A tryptophan set in a strand, with tyrosines and a lysine nearby, marks the binding site on this bacterial DUF427 domain-containing protein. The structures described here are computed, and every change in binding is a model's prediction, untested by experiment.

Target sequence: MQAVFNGTVIAESDDIVMVDGNPYFPRASMHADYFRDSSHTTVCGWKGTARYWDVVVGDQVISNAVWSYESPKPEAEQIRERFAFYRGKGVELS

Starting design, an 85-residue helical minibinder: MSFMTLASEFIEAIKKALQKEDIDPDVASMMGVVLEELEKQRAAGRPDRSVVEYLETLEKAIERSGGEPEVLEKTRKMLRFFSSQ

Predicted complex (target, then binder):
Amino acid sequence: MQAVFNGTVIAESDDIVMVDGNPYFPRASMHADYFRDSSHTTVCGWKGTARYWDVVVGDQVISNAVWSYESPKPEAEQIRERFAFYRGKGVELS
Amino acid sequence: MSFMTLASEFIEAIKKALQKEDIDPDVASMMGVVLEELEKQRAAGRPDRSVVEYLETLEKAIERSGGEPEVLEKTRKMLRFFSSQ
Repeated sequence: MQAVFNGTVIAESDDIVMVDGNPYFPRASMHADYFRDSSHTTVCGWKGTARYWDVVVGDQVISNAVWSYESPKPEAEQIRERFAFYRGKGVELS
Repeated sequence: MSFMTLASEFIEAIKKALQKEDIDPDVASMMGVVLEELEKQRAAGRPDRSVVEYLETLEKAIERSGGEPEVLEKTRKMLRFFSSQ
């Protein structure tokens, strides 16, 4: 599976975990130059605390477009340190 | 209730919910997918069952994570619409 923003492949992997219809990419598959750390977090009762990243390609930025559960609760262990993309903000998944 | 009315109410509920900063990201992402599909079907002037799998996924995601009672209600109404076709 590839994640593409504005014609640029920003992540690519055959090792995908699906949760709630969202593909979660391994850390190693994320092309680090396209991601910028964010201070935003959210709390899910069964997954734990999500941390967020912005997608940055050239001068284009999508704020809080990527999240990950670095220390997930037990029911979400399968997505530990995997990254998902907000599917409604211009990142195409294929 | 007509598809056009249901779609318009659902689109408005999703847009309102997506303004929140504390929404579960898996739920918010699936709401974005449903929103895009409903806008396409509303513009085409007719329902398409291709959205049903997204609606089922969204319903389950909201039920598991909690919150978003209005979006959950609209999701269930749209699923009932398609099941009565």

That tryptophan is the target's Trp67. The binder's second helix meets it with Pro25, Asp26 and Ser29, while the third lies by the target's Asp20 and Trp46. Each trial modifies the best design so far, called the reference. Substituted residues are always the binder's, and their partners the target's.

The first trial combines Glu21Ala, Asp26Ser, Val33Thr and Arg64Thr. Glu21 makes a backbone hydrogen bond to His40, Val33 rests on Arg87, and Arg64 on Trp46. Asp26 hydrogen-bonds to Asn22 and Tyr24 and forms a salt bridge with Lys47. Computed binding drops sharply, and the starting design stays. No reliable complex emerges, so the loss cannot be traced to one substitution.

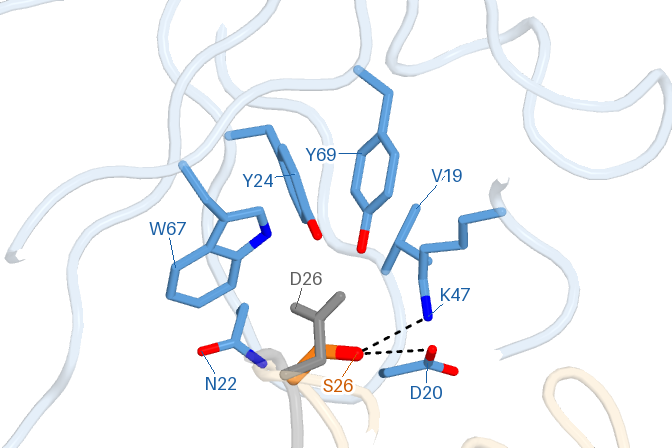
Asp26Ser near the target's Asn22, Tyr24 and Lys47, with the old side chain gray, the new one orange and target residues blue. The close-ups each come from a single predicted structure, whose polar contacts are dashed; a bond that most other predictions lack is treated as absent in the text.

Lys16Arg alters a first-helix residue with no lasting target contact. Predicted binding is essentially unchanged, and the lysine stays. Arginine also finds no partner and keeps the same charge, which probably explains the indifference.

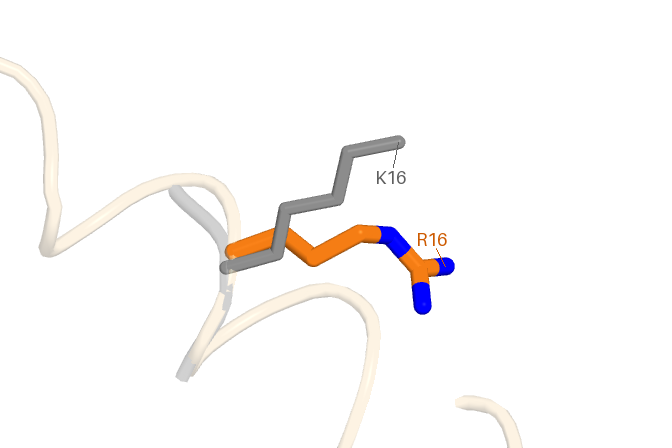
Lys16Arg, with no target residue close enough to draw.

Next come Pro25Leu, Ala61Val, Arg64Tyr and Ser65Thr. Pro25 sits against Tyr52 and Trp67, Ala61 against Asp20 and Arg64 against Trp46, to which Ser65 hydrogen-bonds. The variant is a far poorer predicted binder and is dropped. Its placement is uncertain; added bulk on two contacting helices may spoil the fit.

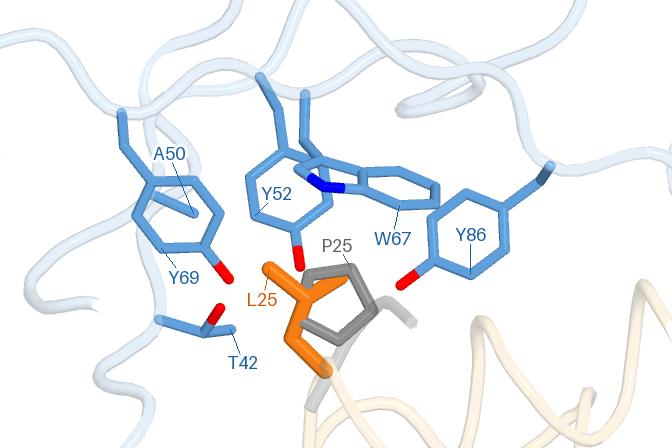
Pro25Leu beside the target's Tyr52 and Trp67.

Gly32Ala adds a methyl group in the second helix, where glycine has no steady partner. Computed binding goes up, and this design becomes the reference. Ala32 meets Tyr86, while the binder's Ala28 largely withdraws from that ring. The gain may come from the new contact, or from alanine's greater preference for a helix.

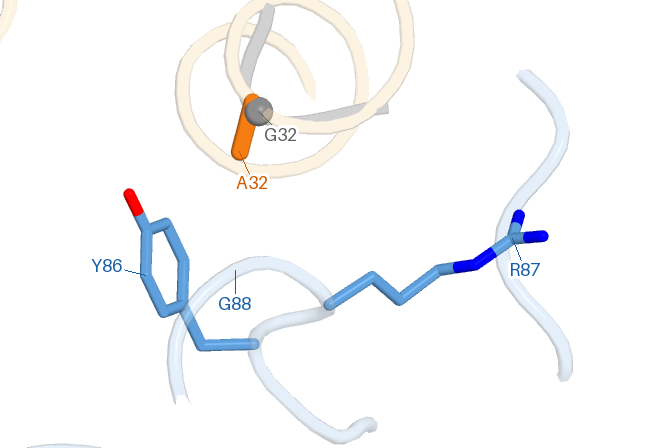
Gly32Ala near the target's Tyr86 and Arg87.

Ser65Asp replaces the third-helix serine that hydrogen-bonds to Trp46. Predicted binding is reduced, so serine remains. Aspartate keeps that bond and adds a salt bridge to Lys47, but it lies close to Asp20, and the binder's Asp24 loses touch with Cys44. Repulsion from Asp20 plausibly outweighs the new ion pair.

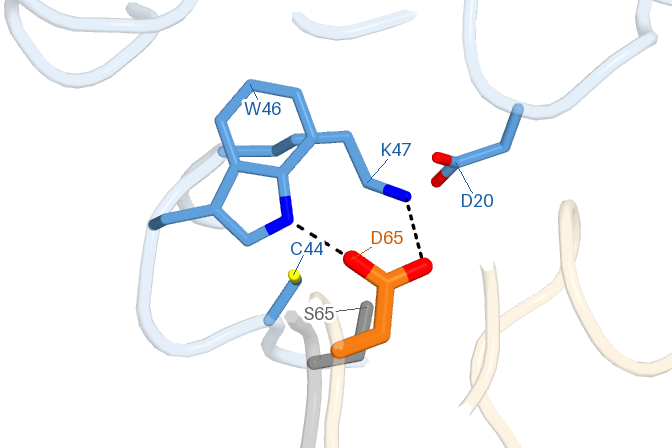
Ser65Asp among the target's Asp20, Trp46 and Lys47.

Pro25Trp puts a large aromatic where proline, at the start of the second helix, meets Tyr52 and Trp67. Computed binding falls steeply, and proline is kept. Tryptophan retains both partners and reaches Asn64, Ala65 and Tyr86, but the binder's Asp26 shifts against Asp20 and Tyr24, no longer nestling on either. The larger ring probably displaces its neighbor, at a cost the extra contacts do not repay.

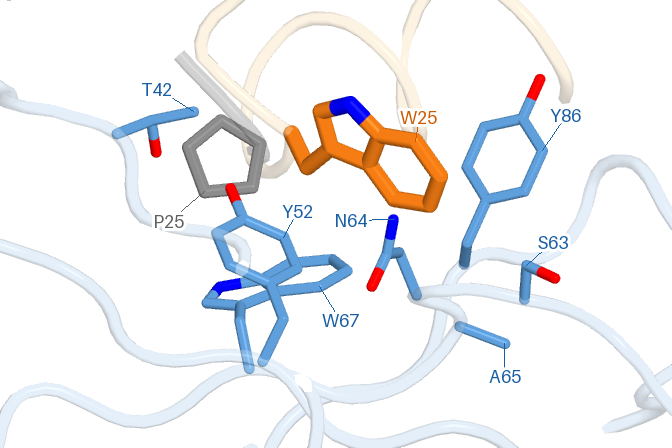
Pro25Trp with the target's Tyr52, Trp67 and Tyr86.

Asp24Glu, Ala28Val, Ser29Thr and Ser65His are tried together. Asp24 touches Cys44 and pairs with Lys47, and Ala28 grazes Tyr86. Ser29 hydrogen-bonds to Asn22 and the Arg87 backbone, and Ser65 to Trp46. The result is a much poorer predicted binder and is set aside. The model cannot dock it with confidence. Every replacement is larger, so crowding is a possible cause.

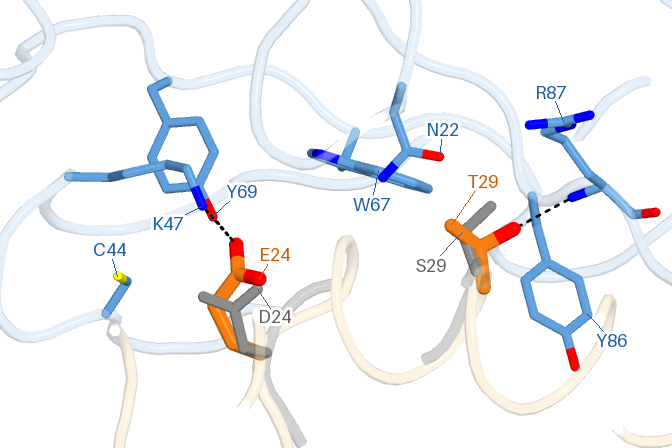
Ser29Thr and Asp24Glu near the target's Asn22, Cys44, Lys47 and Arg87.

Another trial joins Leu18Glu, Asp24Glu, Asp26Met and Ala61Lys. Leu18 lightly brushes Tyr86, Ala61 lies against Asp20, and both aspartates pair with Lys47. Predicted binding is greatly reduced, and the reference stands. No dependable pose is found. Methionine cannot reproduce the side-chain hydrogen bonds of Asp26, though the other substitutions may share the blame.

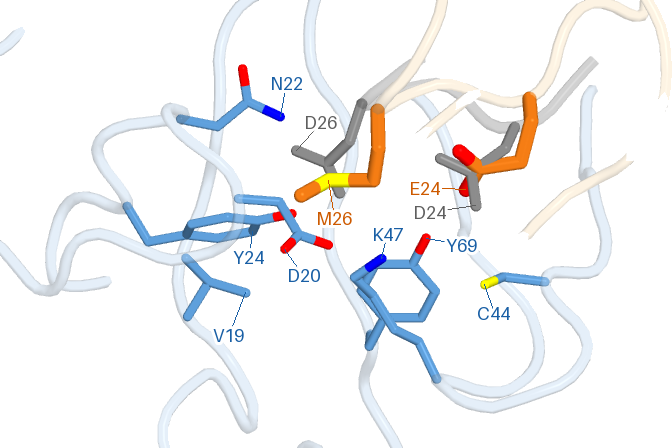
Asp26Met and Asp24Glu near the target's Asn22, Tyr24 and Lys47.

Phe10Tyr, Asp26Ser, Ala28Gly and Leu35Lys follow. Phe10 and Leu35 have no steady partners, Ala28 skims Tyr86, and Asp26 links Asn22, Tyr24 and Lys47. Computed binding holds about level, and none is adopted. Ser26 keeps the backbone bond to Asn22 and hydrogen-bonds to Lys47, while the binder's Pro25 gains Tyr86 and its Ser29 gains Trp67 and Arg87. These contacts may offset those lost. In this company, position 26 can do without a charge.

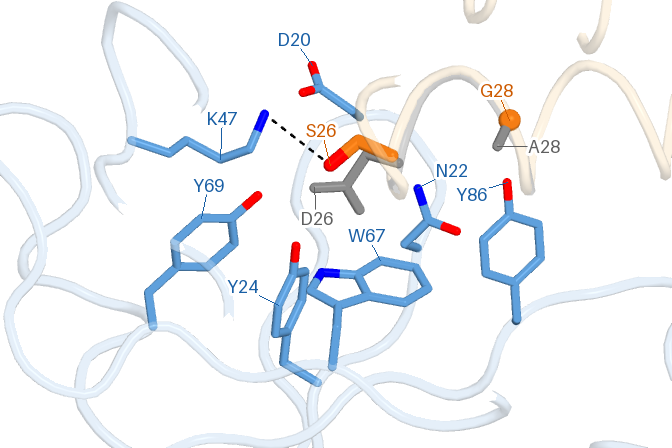
Asp26Ser and Ala28Gly near the target's Asn22, Lys47 and Tyr86.

Glu21His, Asp22Ser, Ser29Leu and Ser65Tyr make up the next trial. Glu21 bonds through its backbone to His40, Asp22 just reaches Thr42, Ser29 bonds to Asn22 and Arg87, and Ser65 to Trp46. Computed binding goes down a long way, and the set is discarded. Leu29 lies against Asn22, Trp67, Tyr86 and Arg87 without hydrogen bonds, and His21 and Tyr65 make only glancing contacts. The lost polar bonds are a likely cause, though no single one is isolated.

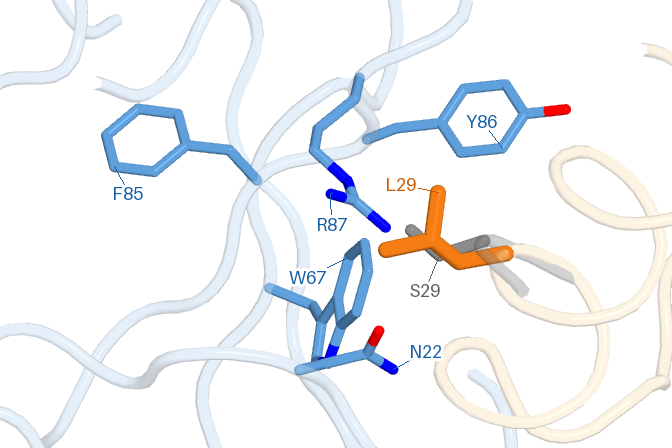
Ser29Leu among the target's Asn22, Trp67, Tyr86 and Arg87.

Asp26Asn keeps the shape but removes the charge of the residue bridging Asn22, Tyr24 and Lys47. This is a poorer predicted binder, so aspartate stays. Asparagine hydrogen-bonds to Tyr24 and Tyr69 and keeps the backbone bond to Asn22, but merely touches Lys47. Since the better-tolerated serine variant hydrogen-bonds to that lysine, a polar link to Lys47 may matter more than charge itself.

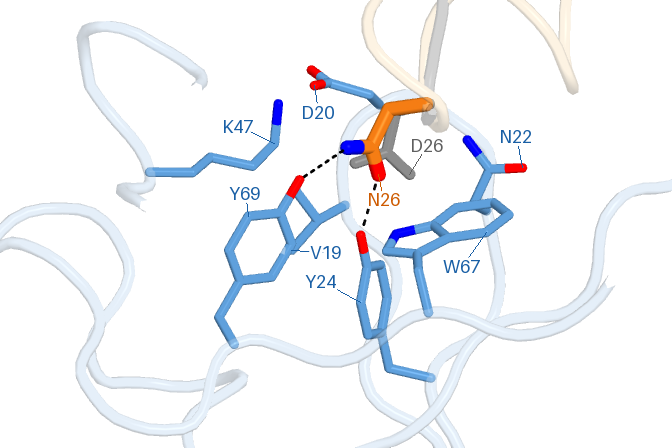
Asp26Asn near the target's Asn22, Tyr24, Lys47 and Tyr69.

Leu18Val, Asp26Arg, Ala32Tyr and Val33Thr are introduced together. Leu18 is at the edge of Tyr86, Ala32 rests on that ring, Val33 on Arg87, and Asp26 pairs with Lys47. Predicted binding is severely reduced, and nothing is carried forward. The complex is too uncertain to read, but a long positive side chain replacing a lysine's partner is a reasonable suspect.

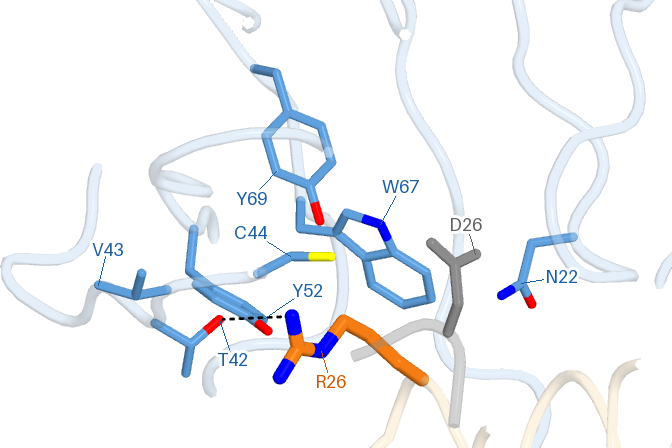
Asp26Arg near the target's Asn22, Tyr52, Trp67 and Tyr69.

Thr57Leu changes a third-helix residue that lies against Asp20. Computed binding hardly moves, and threonine is retained. Leucine touches Gly21 instead, apparently exchanging one modest contact with this loop for another.

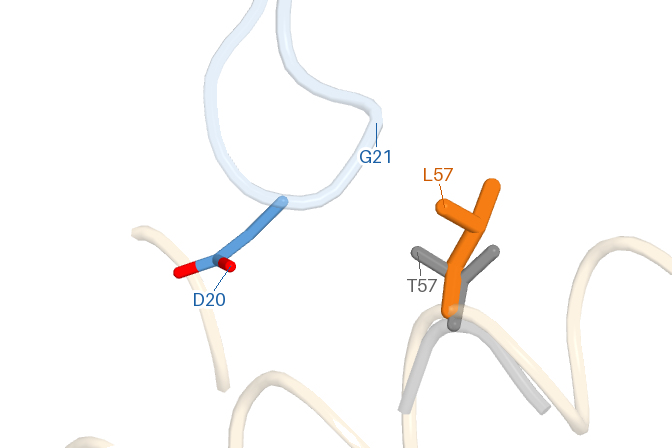
Thr57Leu beside the target's Asp20 and Gly21.

Glu21Pro, Ala28Gly, Ser65Ala and Arg76Lys come as a group. Glu21 has its backbone bond to His40, Ala28 grazes Tyr86, Ser65 bonds to Trp46, and Arg76 has no steady partner. The variant is a better predicted binder and becomes the reference. Pro21 preserves the His40 bond, while Ala65 only skims Cys44 and Trp46. The binder's Ser29 gains contact with Trp67 and Arg87, and its Ala32 leaves Tyr86. Proline may stiffen the loop and glycine may let the helix settle closer, but neither can be credited alone.

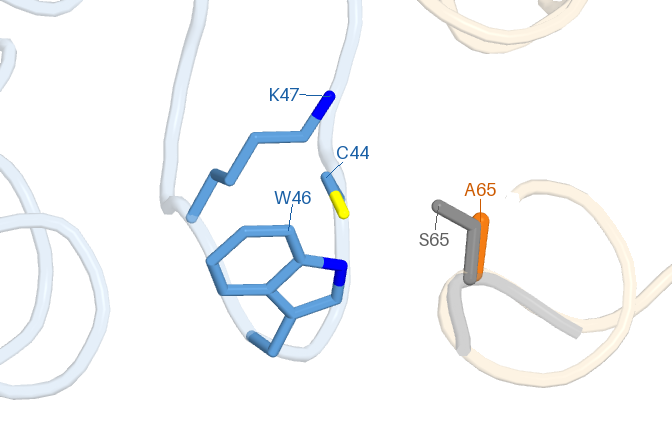
Ser65Ala near the target's Cys44, Trp46 and Lys47.

Ser2Asp, Phe10Leu, Pro21Glu and Thr57Ile are then combined. Ser2 and Phe10 make no regular target contact, Pro21 bonds to His40, and Thr57 touches Asp20. Predicted binding is about the same, leaving the reference in place. Glu21 keeps the backbone bond, and Ile57 spans Asp20 and Gly21. This suggests that proline is not essential at position 21.

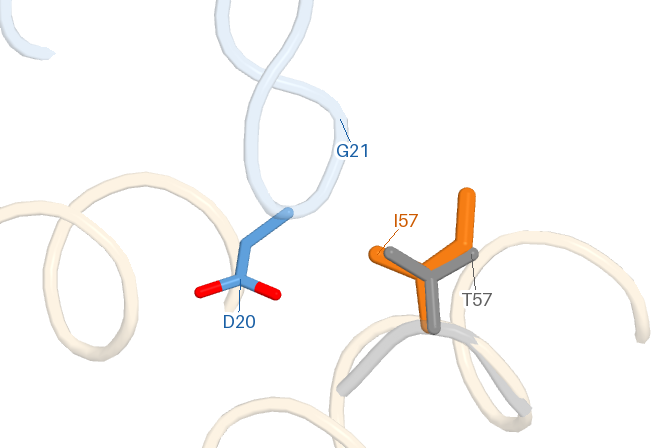
Thr57Ile beside the target's Asp20 and Gly21.

Asp26Trp replaces the partner of Asn22, Tyr24 and Lys47 with a bulky ring. Computed binding goes down heavily, and aspartate is kept. Tryptophan bonds to the Asp20 backbone and lies against Gly21, Asn22, Trp67 and Arg87, but the salt bridge and original hydrogen bonds vanish. The binder's Ser29 also loses its bond to Asn22. The ring seems too large for this polar pocket.

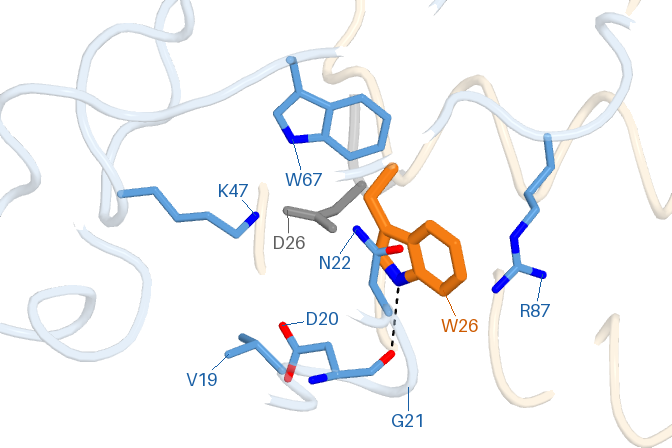
Asp26Trp among the target's Asp20, Asn22, Lys47 and Trp67.

Ser29Ala removes the hydroxyl that bonds to Asn22 and the Arg87 backbone. The design is a poorer predicted binder, and serine stays. Alanine still touches Trp67 and Tyr86 but makes neither bond, so the hydroxyl probably accounts for the difference.

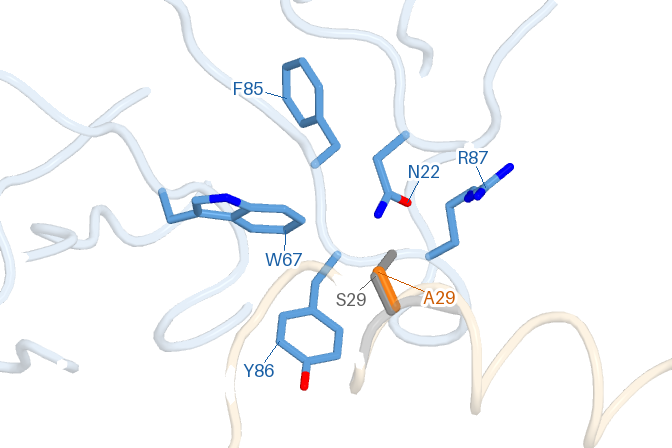
Ser29Ala among the target's Asn22, Trp67, Tyr86 and Arg87.

The best design overall carries Gly32Ala together with Glu21Pro, Ala28Gly, Ser65Ala and Arg76Lys. It is a better predicted binder than the start, with a confidently modelled interface in which Ala32 rests on Arg87 and Arg64 forms a salt bridge with Glu75.

Final design: MSFMTLASEFIEAIKKALQKPDIDPDVGSMMAVVLEELEKQRAAGRPDRSVVEYLETLEKAIERAGGEPEVLEKTKKMLRFFSSQ

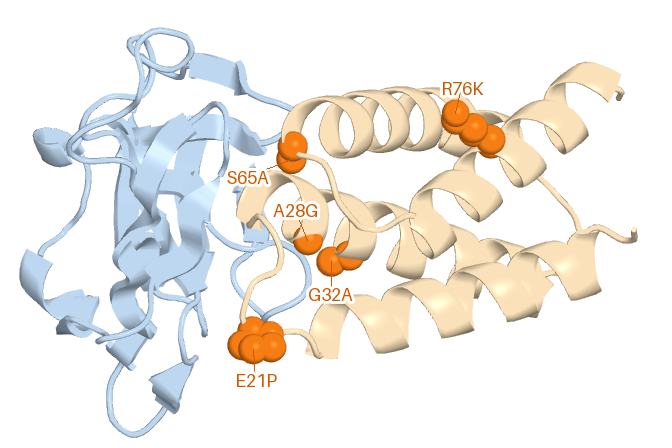
The final complex, with the target pale blue, the binder pale orange and side chains that differ from the start as orange spheres.

The predictions favor compact side chains where the binder's second helix meets the target. Position 25 suits proline, against the target's Tyr52 and Trp67. Position 26 suits a small polar residue that bonds to the target's Asn22 and Lys47, with aspartate the best supported. Position 29 wants serine's hydroxyl for Asn22 and the Arg87 backbone, and position 32 prefers alanine to glycine. The binder's Asp24 supplies another link to Lys47, though it is never tested alone.

Around that core, binder position 21 reaches His40 through its backbone with either proline or glutamate, and position 57 accepts threonine, leucine or isoleucine. Glycine at 28 and alanine at 65 are favored only as part of a group. The predictions argue against tryptophan at 25 or 26, asparagine at 26, removing the hydroxyl at 29, and a negative charge at 65 beside the target's Asp20.